How does a protein grip a surface that is greasy in one place and polar in the next? This site on an XRE family transcriptional regulator from Corynebacterium combines nonpolar helical faces, a strand with backbone hydrogen bonds to offer, and polar side chains that need partners if their water is displaced.

Target sequence: MTVNEKRGGDSVSYAVKVKREQMNELRRLTRKNETEMAKTIGVSRGTYRRAMEGENVSAAFIAGASLGFQVPFDSLFYTVETATKQAA

Starting minibinder, 93 residues: NEEEEEEEIEVEVADDDDDELNTEELIKKYKKYYKVFKKIAKEYGPELEELLKKMKKALEEKNIKAIEKLVAKIAVLILILRRRRRRKKKEEE

Predicted starting complex, target first:
């Protein structure tokens, strides 16, 4: 059930993605533009945009969003398990 | 090849323009996030403790790349564990 997802030491692949609706709501609640959101998170504007377009996010993005907005990071992110060759 | 498979955790970030913090500022940021992880780890027991020990050591060594990989691994593990707890509660109802 759970073991192949514990730490990824055994070729378990995960990607972390942004919950777009939650991030957009946070942006509206904080009254920030895209540049200000990226600065609060501590990433480039391009990195923020790519995350909002569905690309995988980085450690810095996860940490920065949680700290910068003072919200639980799991309210803004979710994991997907990546298959070896699913989309290829 | 690791990108294709998302190897363990997708942790690579494109360069952040030059918003780069120097090493001390990055360490300060990750020390704050370490505290967040420690708080969460109290709810999940030993599954996170080994990774947190490694993160603490990486912070002391100022090994930014190791810290970043550990942050991503810990974050993913927390997300998985929280999802499993919600699923387990539903099954008990």
């Amino acid at each position: 059930m759970t073991v192949n997802e514990k730490r990824g030491g055994d070729s378990v692949s995960y990607a972390v993605k942004v919950k777009r609706e939650q991030m957009n709501e946070l942006r509206r609640l904080t009254r920030k533009n895209e540049t200000e959101m990226a600065k609060t998170i501590g990433v480039s504007r391009g990195t923020y945009r790519r995350a909002m377009e569905g690309e995988n996010v980085s450690a810095a993005f996860i940490a920065g969003a949680s700290l910068g907005f003072q919200v639980p990071f799991d309210s803004l992110f979710y994991t997907v398990e990546t298959a070896t060759k699913q989309a290829a | 090849n690791e990108e294709e498979e998302e190897e363990e955790i997708e942790v690579e970030v494109a360069d952040d323009d030059d918003d780069e913090l120097n090493t001390e500022e990055l360490i300060k940021k990750y020390k704050k996030y370490y505290k967040v992880f420690k708080k969460i780890a109290k709810e999940y027991g030993p599954e996170l403790e080994e990774l947190l020990k490694k993160m603490k050591k990486a912070l002391e060594e100022k090994n930014i790349k190791a810290i970043e990989k550990l942050v991503a691994k810990i974050a993913v593990l927390i997300l998985i564990l929280r999802r499993r707890r919600r699923r387990k509660k539903k099954e008990e109802e």

All structures and binding outcomes here come from a model, and none is measured. Each candidate makes replacements in the running best, which at first is the starting binder.

## Candidate 1

Imagine the binder with only valine 71 changed to leucine. How does its affinity compare?

Prediction: Roughly unchanged. Val71, in helix 3, rests against target Ala59. Leucine is longer yet only grazes that residue, and the binder shifts, gaining contacts with target Ala60 and Leu67 while losing some with Ile62 and Phe73. These may offset each other. Valine stays.

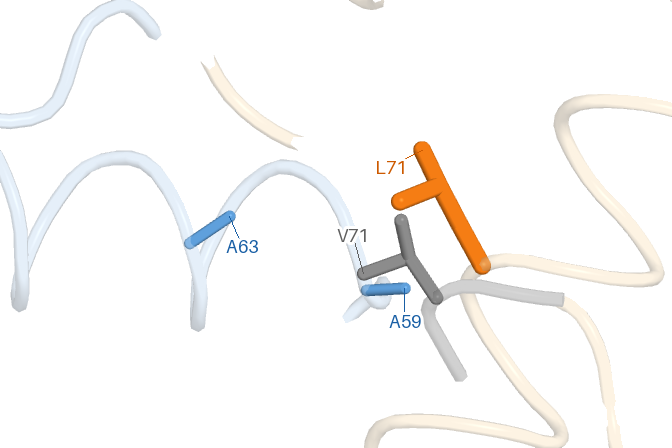
Valine 71 to leucine, with the old side chain gray, the new one orange, and target Ala59 and Ala63 blue. Each close-up shows one of several predicted models, with close polar atoms joined by dashes; some don't hold up in repeat predictions, and the text doesn't count them.

## Candidate 2

How does binding shift, if at all, on changing alanine 75 to leucine?

Prediction: It shifts downward. Ala75, in helix 3, fits its methyl group against target Ile62 and Phe73. With leucine, the model cannot place the binder reliably. The surroundings are nonpolar, but there may be too little room for a side chain this long. Alanine stays.

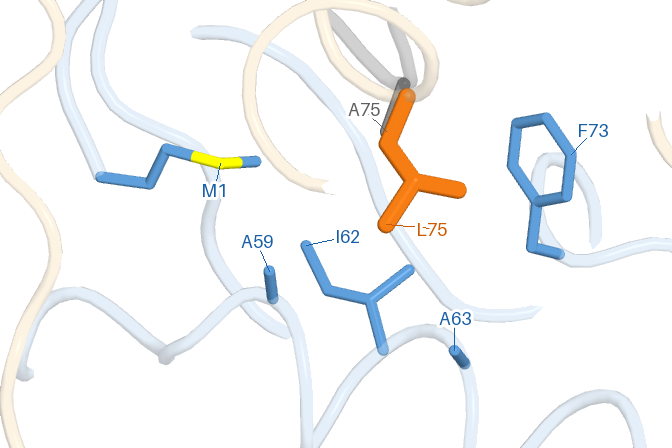
Alanine 75 to leucine, with target Ala59, Ile62, Ala63 and Phe73.

## Candidate 3

What verdict describes the binding consequence of changing leucine 51 to proline and lysine 90 to leucine?

Prediction: Improvement. Neither position 51 in helix 2 nor position 90 in helix 3 touches the target consistently, before or after. The binder shifts, and its Lys29 meets target Gly64. Proline can bend a helix, but the contacts do not reveal which replacement helps, or why. Both are carried forward.

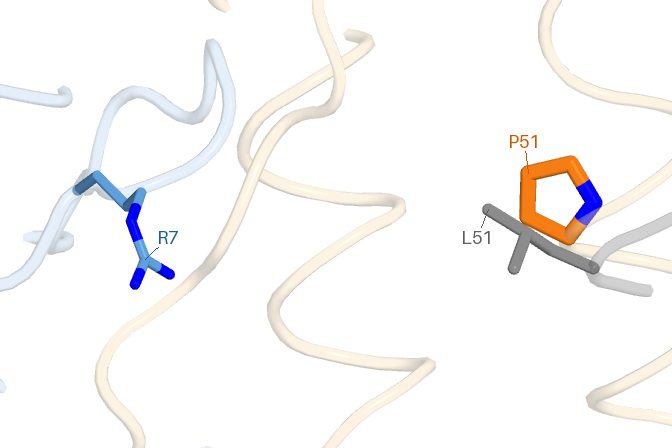
Leucine 51 to proline, with target Arg7.

## Candidate 4

Does changing glutamate 10 to phenylalanine, leucine 26 to phenylalanine and alanine 75 to tyrosine make the binder hold more tightly or more loosely?

Prediction: Far more loosely, with no dependable bound structure. In the running best, loop residue Glu10 forms backbone hydrogen bonds with target Val12 and Tyr14, while Leu26 in helix 1 has no lasting contact. Tyrosine at 75 could crowd target Ile62 and Phe73, as suspected for leucine, though any of the three rings may contribute. None is kept.

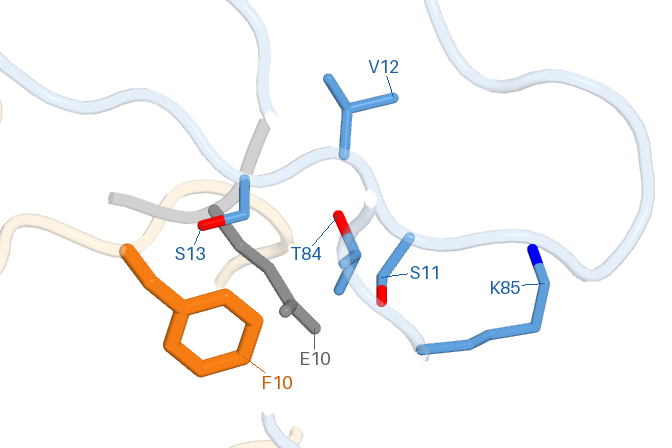
Glutamate 10 to phenylalanine, with target Ser11, Val12 and Ser13.

## Candidate 5

Suppose the only difference from the running best is glutamate 68 to isoleucine. How does affinity compare?

Prediction: Much lower. Glu68, in helix 3, lies against target Ala59. Isoleucine might seem a natural neighbor for alanine, yet the model finds no convincing placement for this candidate. The old contact does not explain the loss, although the position may need a polar tip facing water. Glutamate stays.

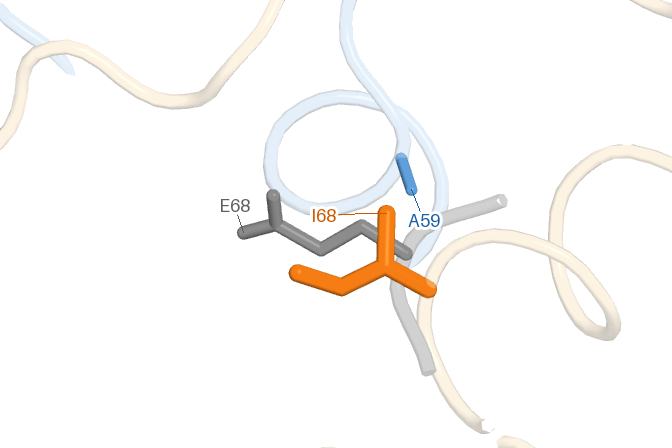
Glutamate 68 to isoleucine, with target Ala59.

## Candidate 6

Which way, if any, does binding move with glutamate 7 to aspartate, aspartate 18 to threonine, tyrosine 30 to phenylalanine and arginine 83 to glutamate?

Prediction: Downward. In the binder's loop, position 7 loses a faint contact with target Val12, and position 18 its hydrogen bond to target Ser44. Phe30 in helix 1 still covers target Ala59, Ala60 and Ala63, but lacks the hydroxyl to bond with Ala60's backbone. Position 83 in helix 3 gives up its bond to the backbone of target Thr79. The lost hydrogen bonds plausibly add up, though their separate costs are unknown. The set is dropped.

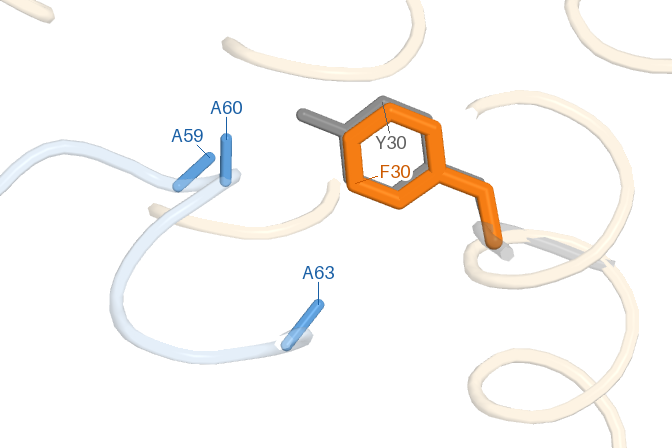
Tyrosine 30 to phenylalanine, with target Ala59, Ala60 and Ala63.

## Candidate 7

What follows for binding from glutamate 10 to glycine, glutamate 12 to threonine, alanine 14 to methionine and aspartate 18 to serine?

Prediction: Decline, and a large one. All four lie in the binder's loop, where Glu10 and Glu12 pair with the backbone of target Tyr14, Ala14 nestles against target Asn56, Val57 and Ser58, and Asp18 bonds to target Ser44. No reliable complex emerges afterward. Glycine may loosen the backbone pairing, or methionine may be too bulky. None is kept.

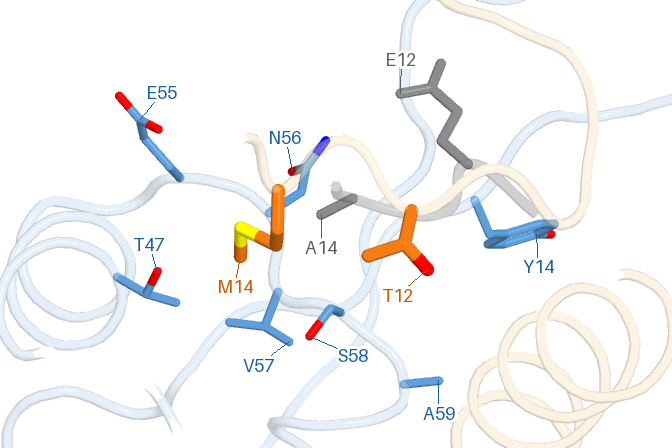
Alanine 14 to methionine and glutamate 12 to threonine, laid onto the earlier design's pose, with target Tyr14, Asn56, Val57 and Ser58.

## Candidate 8

With glutamate 20 changed to asparagine, is the target held more tightly or more loosely?

Prediction: More loosely. Neither residue at this loop position keeps steady contact with the target, so the effect is probably indirect. Binder Tyr30 loses its packing and hydrogen bond with target Ala60, and binder Tyr33 takes over from Lys29 against target Gly64. Glutamate stays.

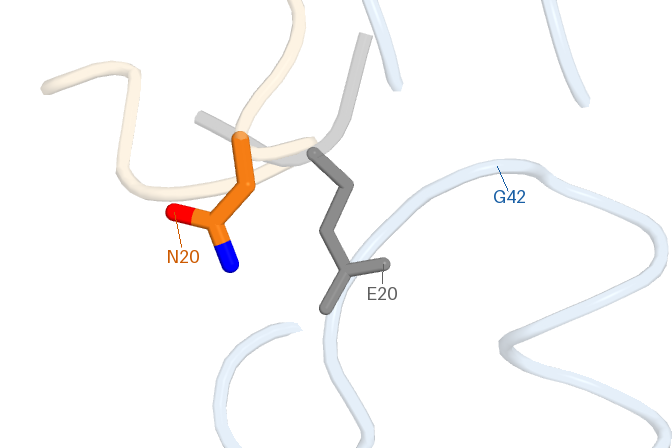
Glutamate 20 to asparagine, with target Gly42.

## Candidate 9

Picture the running best with just alanine 72 changed to methionine. How does its affinity compare?

Prediction: Higher. Ala72, in helix 3, makes no lasting contact, whereas methionine reaches target Val16, Ser58, Ala59 and Ile62. Its flexible, nonpolar chain appears to fill unused space, outweighing the lost contact between binder Ala75 and target Ile62. Met72 is carried forward.

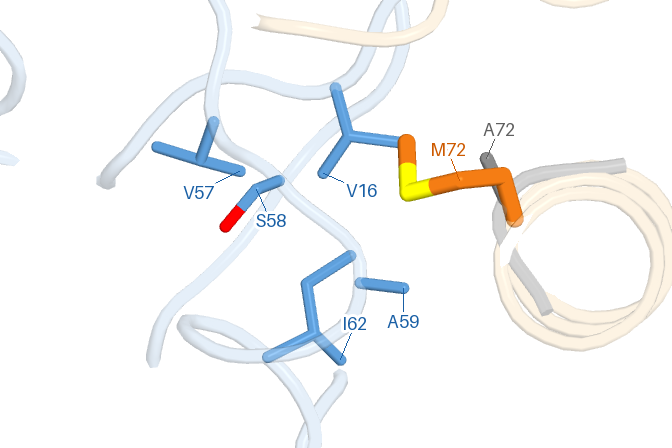
Alanine 72 to methionine, with target Val16, Ser58, Ala59 and Ile62.

## Candidate 10

How, if at all, does binding shift with glutamate 10 to arginine and valine 76 to glutamate?

Prediction: Sharply downward, leaving no trustworthy bound arrangement. In the running best, Glu10 bonds to target Ser11, touches Ser13 and pairs with the backbone of Tyr14. Val76, in helix 3, leans on that same tyrosine. Arginine may disturb the loop, and glutamate may put a charge where nonpolar packing is needed, but the effects cannot be separated. Both are dropped.

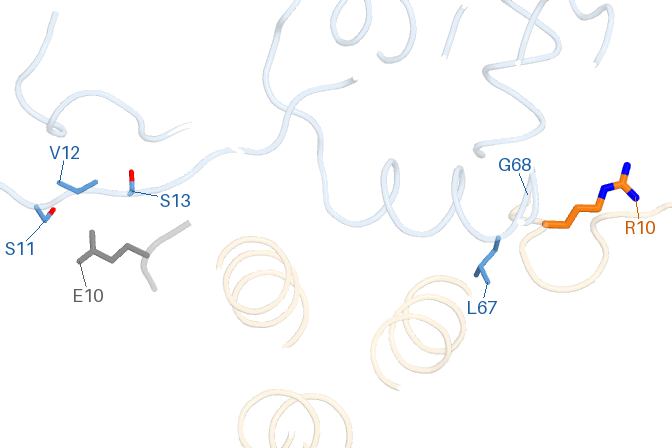
Glutamate 10 to arginine, laid onto the earlier design's pose, with target Ser11, Val12 and Ser13.

## Candidate 11

What verdict sums up the effect on binding of alanine 14 to valine, aspartate 16 to asparagine and lysine 29 to leucine?

Prediction: Improvement. The loop replacements preserve their contacts, Val14 with target Asn56, Val57 and Ser58, and Asn16 through a hydrogen bond to that serine. In helix 1, Lys29 only brushes the target, while Leu29 settles onto target Ala60, Ala63 and Gly64. Elsewhere, binder Phe37 gains target Phe73 and binder Tyr33 loses target Ile62. Leucine plausibly suits those small, uncharged residues better than lysine, though it is not tested alone. All three are carried forward.

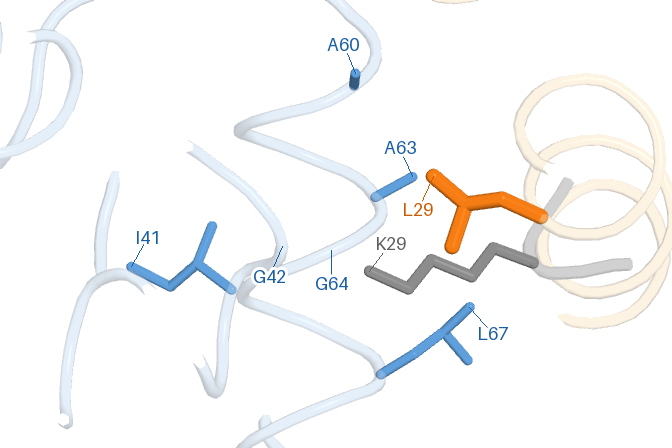
Lysine 29 to leucine, with target Ala60, Ala63, Gly64 and Leu67.

## Candidate 12

Does changing arginine 83 to tyrosine tighten or loosen binding?

Prediction: Neither; it binds about as well. Arg83 now only skims target Thr79, and tyrosine finds no steady partner, so little seems to be at stake. Binder Asn16 trades target Ser58 for Thr47 and Arg50, and binder Met72 also leaves that serine. Arginine stays.

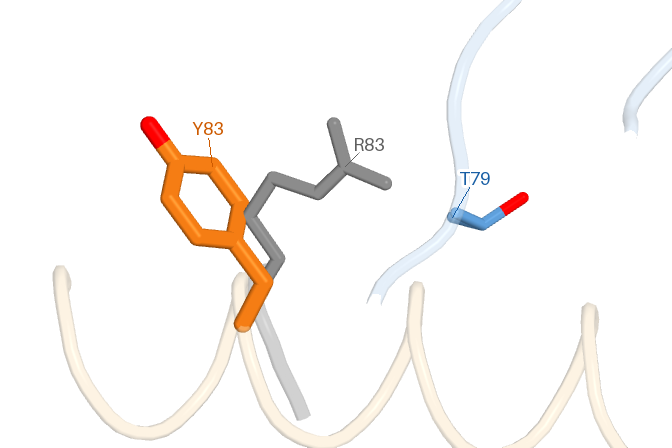
Arginine 83 to tyrosine, with target Thr79.

## Candidate 13

Imagine changing glutamate 12 to glutamine, tyrosine 33 to phenylalanine, phenylalanine 37 to leucine and alanine 75 to valine. How does affinity compare with the running best?

Prediction: Higher. Gln12 keeps the loop's hydrogen bonds to target Ser13, Tyr14 and Thr82. In helix 1, Phe33 gives up a hydrogen bond to target Ser66 but adds Ile62 to its packing, and Leu37 maintains contact with target Phe73. Val75 touches both target Ile62 and Phe73, where alanine in the running best reaches only the latter. Binder Leu29 also gains target Leu67, while binder Met72 loses target Ser58.

A closer nonpolar fit may explain the gain, though no single replacement can claim it. Valine, shorter than leucine or tyrosine, apparently fits at 75 among these neighbors. All four are carried forward.

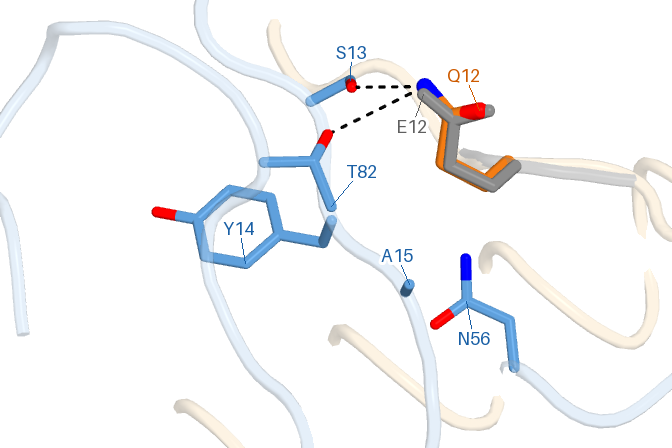
Glutamate 12 to glutamine, with target Ser13, Tyr14, Ala15 and Thr82.

## Candidate 14

Is there any shift in binding with glutamate 25 to glutamine and methionine 55 to leucine?

Prediction: No appreciable shift. These positions, in helices 1 and 2, lack steady target contacts in either form. The binder's loop adjusts, with Glu20 meeting target Ser44 as Asp19 loses a bond to that serine's backbone and its packing against target Thr47. Neither replacement is kept.

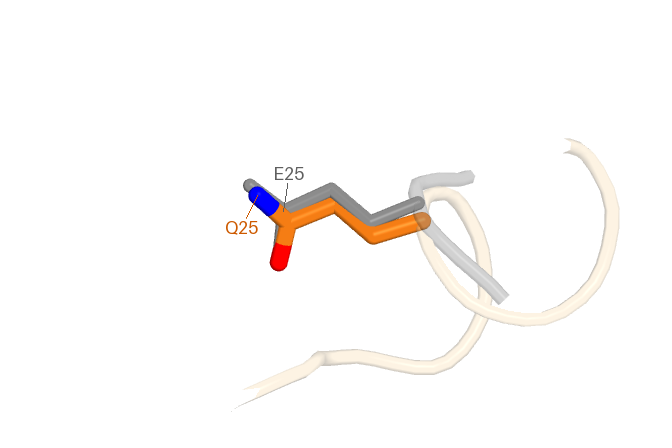
Glutamate 25 to glutamine, with no target residue near enough to draw.

## Candidate 15

What is the binding consequence of aspartate 18 to glutamate, leucine 21 to isoleucine and proline 51 to leucine?

Prediction: Negligible. Glu18 retains aspartate's hydrogen bonds to target Ser44 and Thr47 and its salt bridge with Arg50, adding a bond to Thr47's backbone. Binder loop position 21 grazes target Gly42 either way, and position 51 still has no steady contact. Restoring leucine there without evident cost suggests that proline is not essential in this setting. The running best stands.

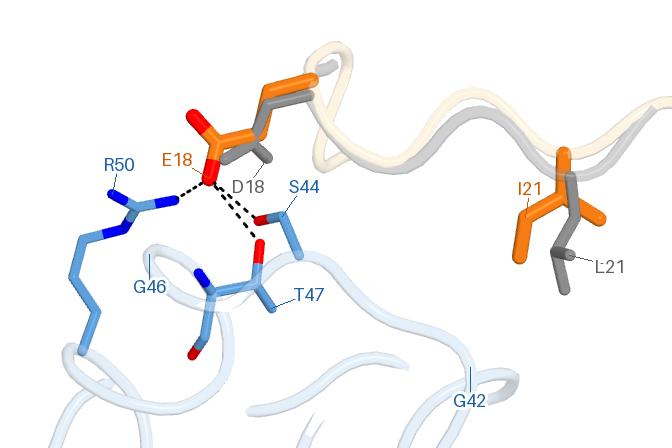
Aspartate 18 to glutamate and leucine 21 to isoleucine, with target Gly42, Ser44, Thr47 and Arg50.

## Candidate 16

Is binding tighter or looser after changing glutamate 8 to asparagine and aspartate 18 to glutamate?

Prediction: Neither; it is about the same. Loop position 8 has no regular target partner before or after. Glu18 keeps the salt bridge with target Arg50 but here loses the hydrogen bonds to Ser44 and Thr47, hinting that the charge pairing may matter more than those particular bonds. Neither replacement is kept.

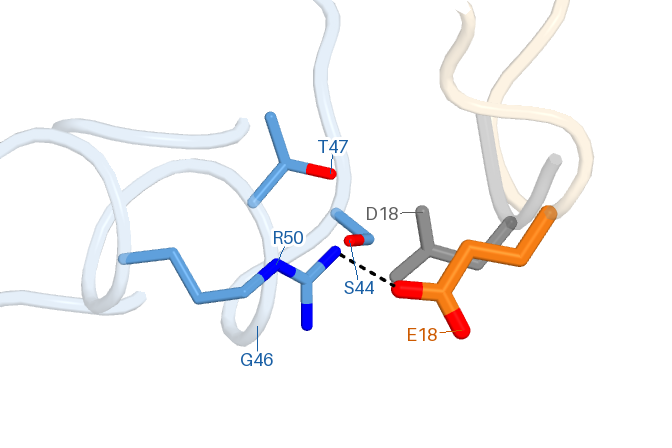
Aspartate 18 to glutamate, with target Ser44, Thr47 and Arg50.

## What does this target want from a binder?

The overall best is candidate 13, which includes the replacements from candidates 3, 9 and 11. It is predicted to bind far better than the start, with a confidently modelled interface.

Final sequence: NEEEEEEEIEVQVVDNDDDELNTEELIKLYKKFYKVLKKIAKEYGPELEEPLKKMKKALEEKNIKAIEKLVMKIVVLILILRRRRRRKKLEEE

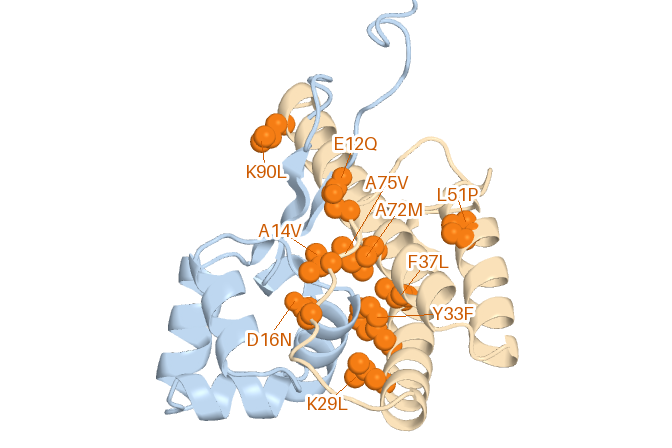
The whole final complex, with the target pale blue, the binder pale orange, and side chains that differ from the start as orange spheres.

The predictions favor a closely fitted nonpolar cover over target Ala59, Ala60, Ile62, Ala63, Leu67 and Phe73. The binder supplies Leu29, Tyr30, Phe33, Leu37 and Ile40 from helix 1, and Val71, Met72, Val75, Ile78 and Leu79 from helix 3. A long, flexible side chain at 72 has the clearest support, since methionine improves predicted binding on its own. Position 75 appears to need something compact.

Around that core, they favor a binder loop that pairs with the backbone of target Tyr14 through positions 10 and 12, with nonpolar Val76 against the same tyrosine and a small residue at binder position 14. Polar contacts complete the interface: an acid at 18 faces target Arg50, the hydroxyl of Tyr30 reaches the backbone of target Ala60, and Arg82 forms a salt bridge with target Asp74, though that arginine is never varied.

The predictions disfavor leucine at binder position 75, isoleucine at 68 and asparagine at 20, each tested alone. Less certainly, because the replacements come in groups, they argue against replacing Glu10, placing a ring at 75 or a charge at 76, and removing several interface hydrogen bonds at once.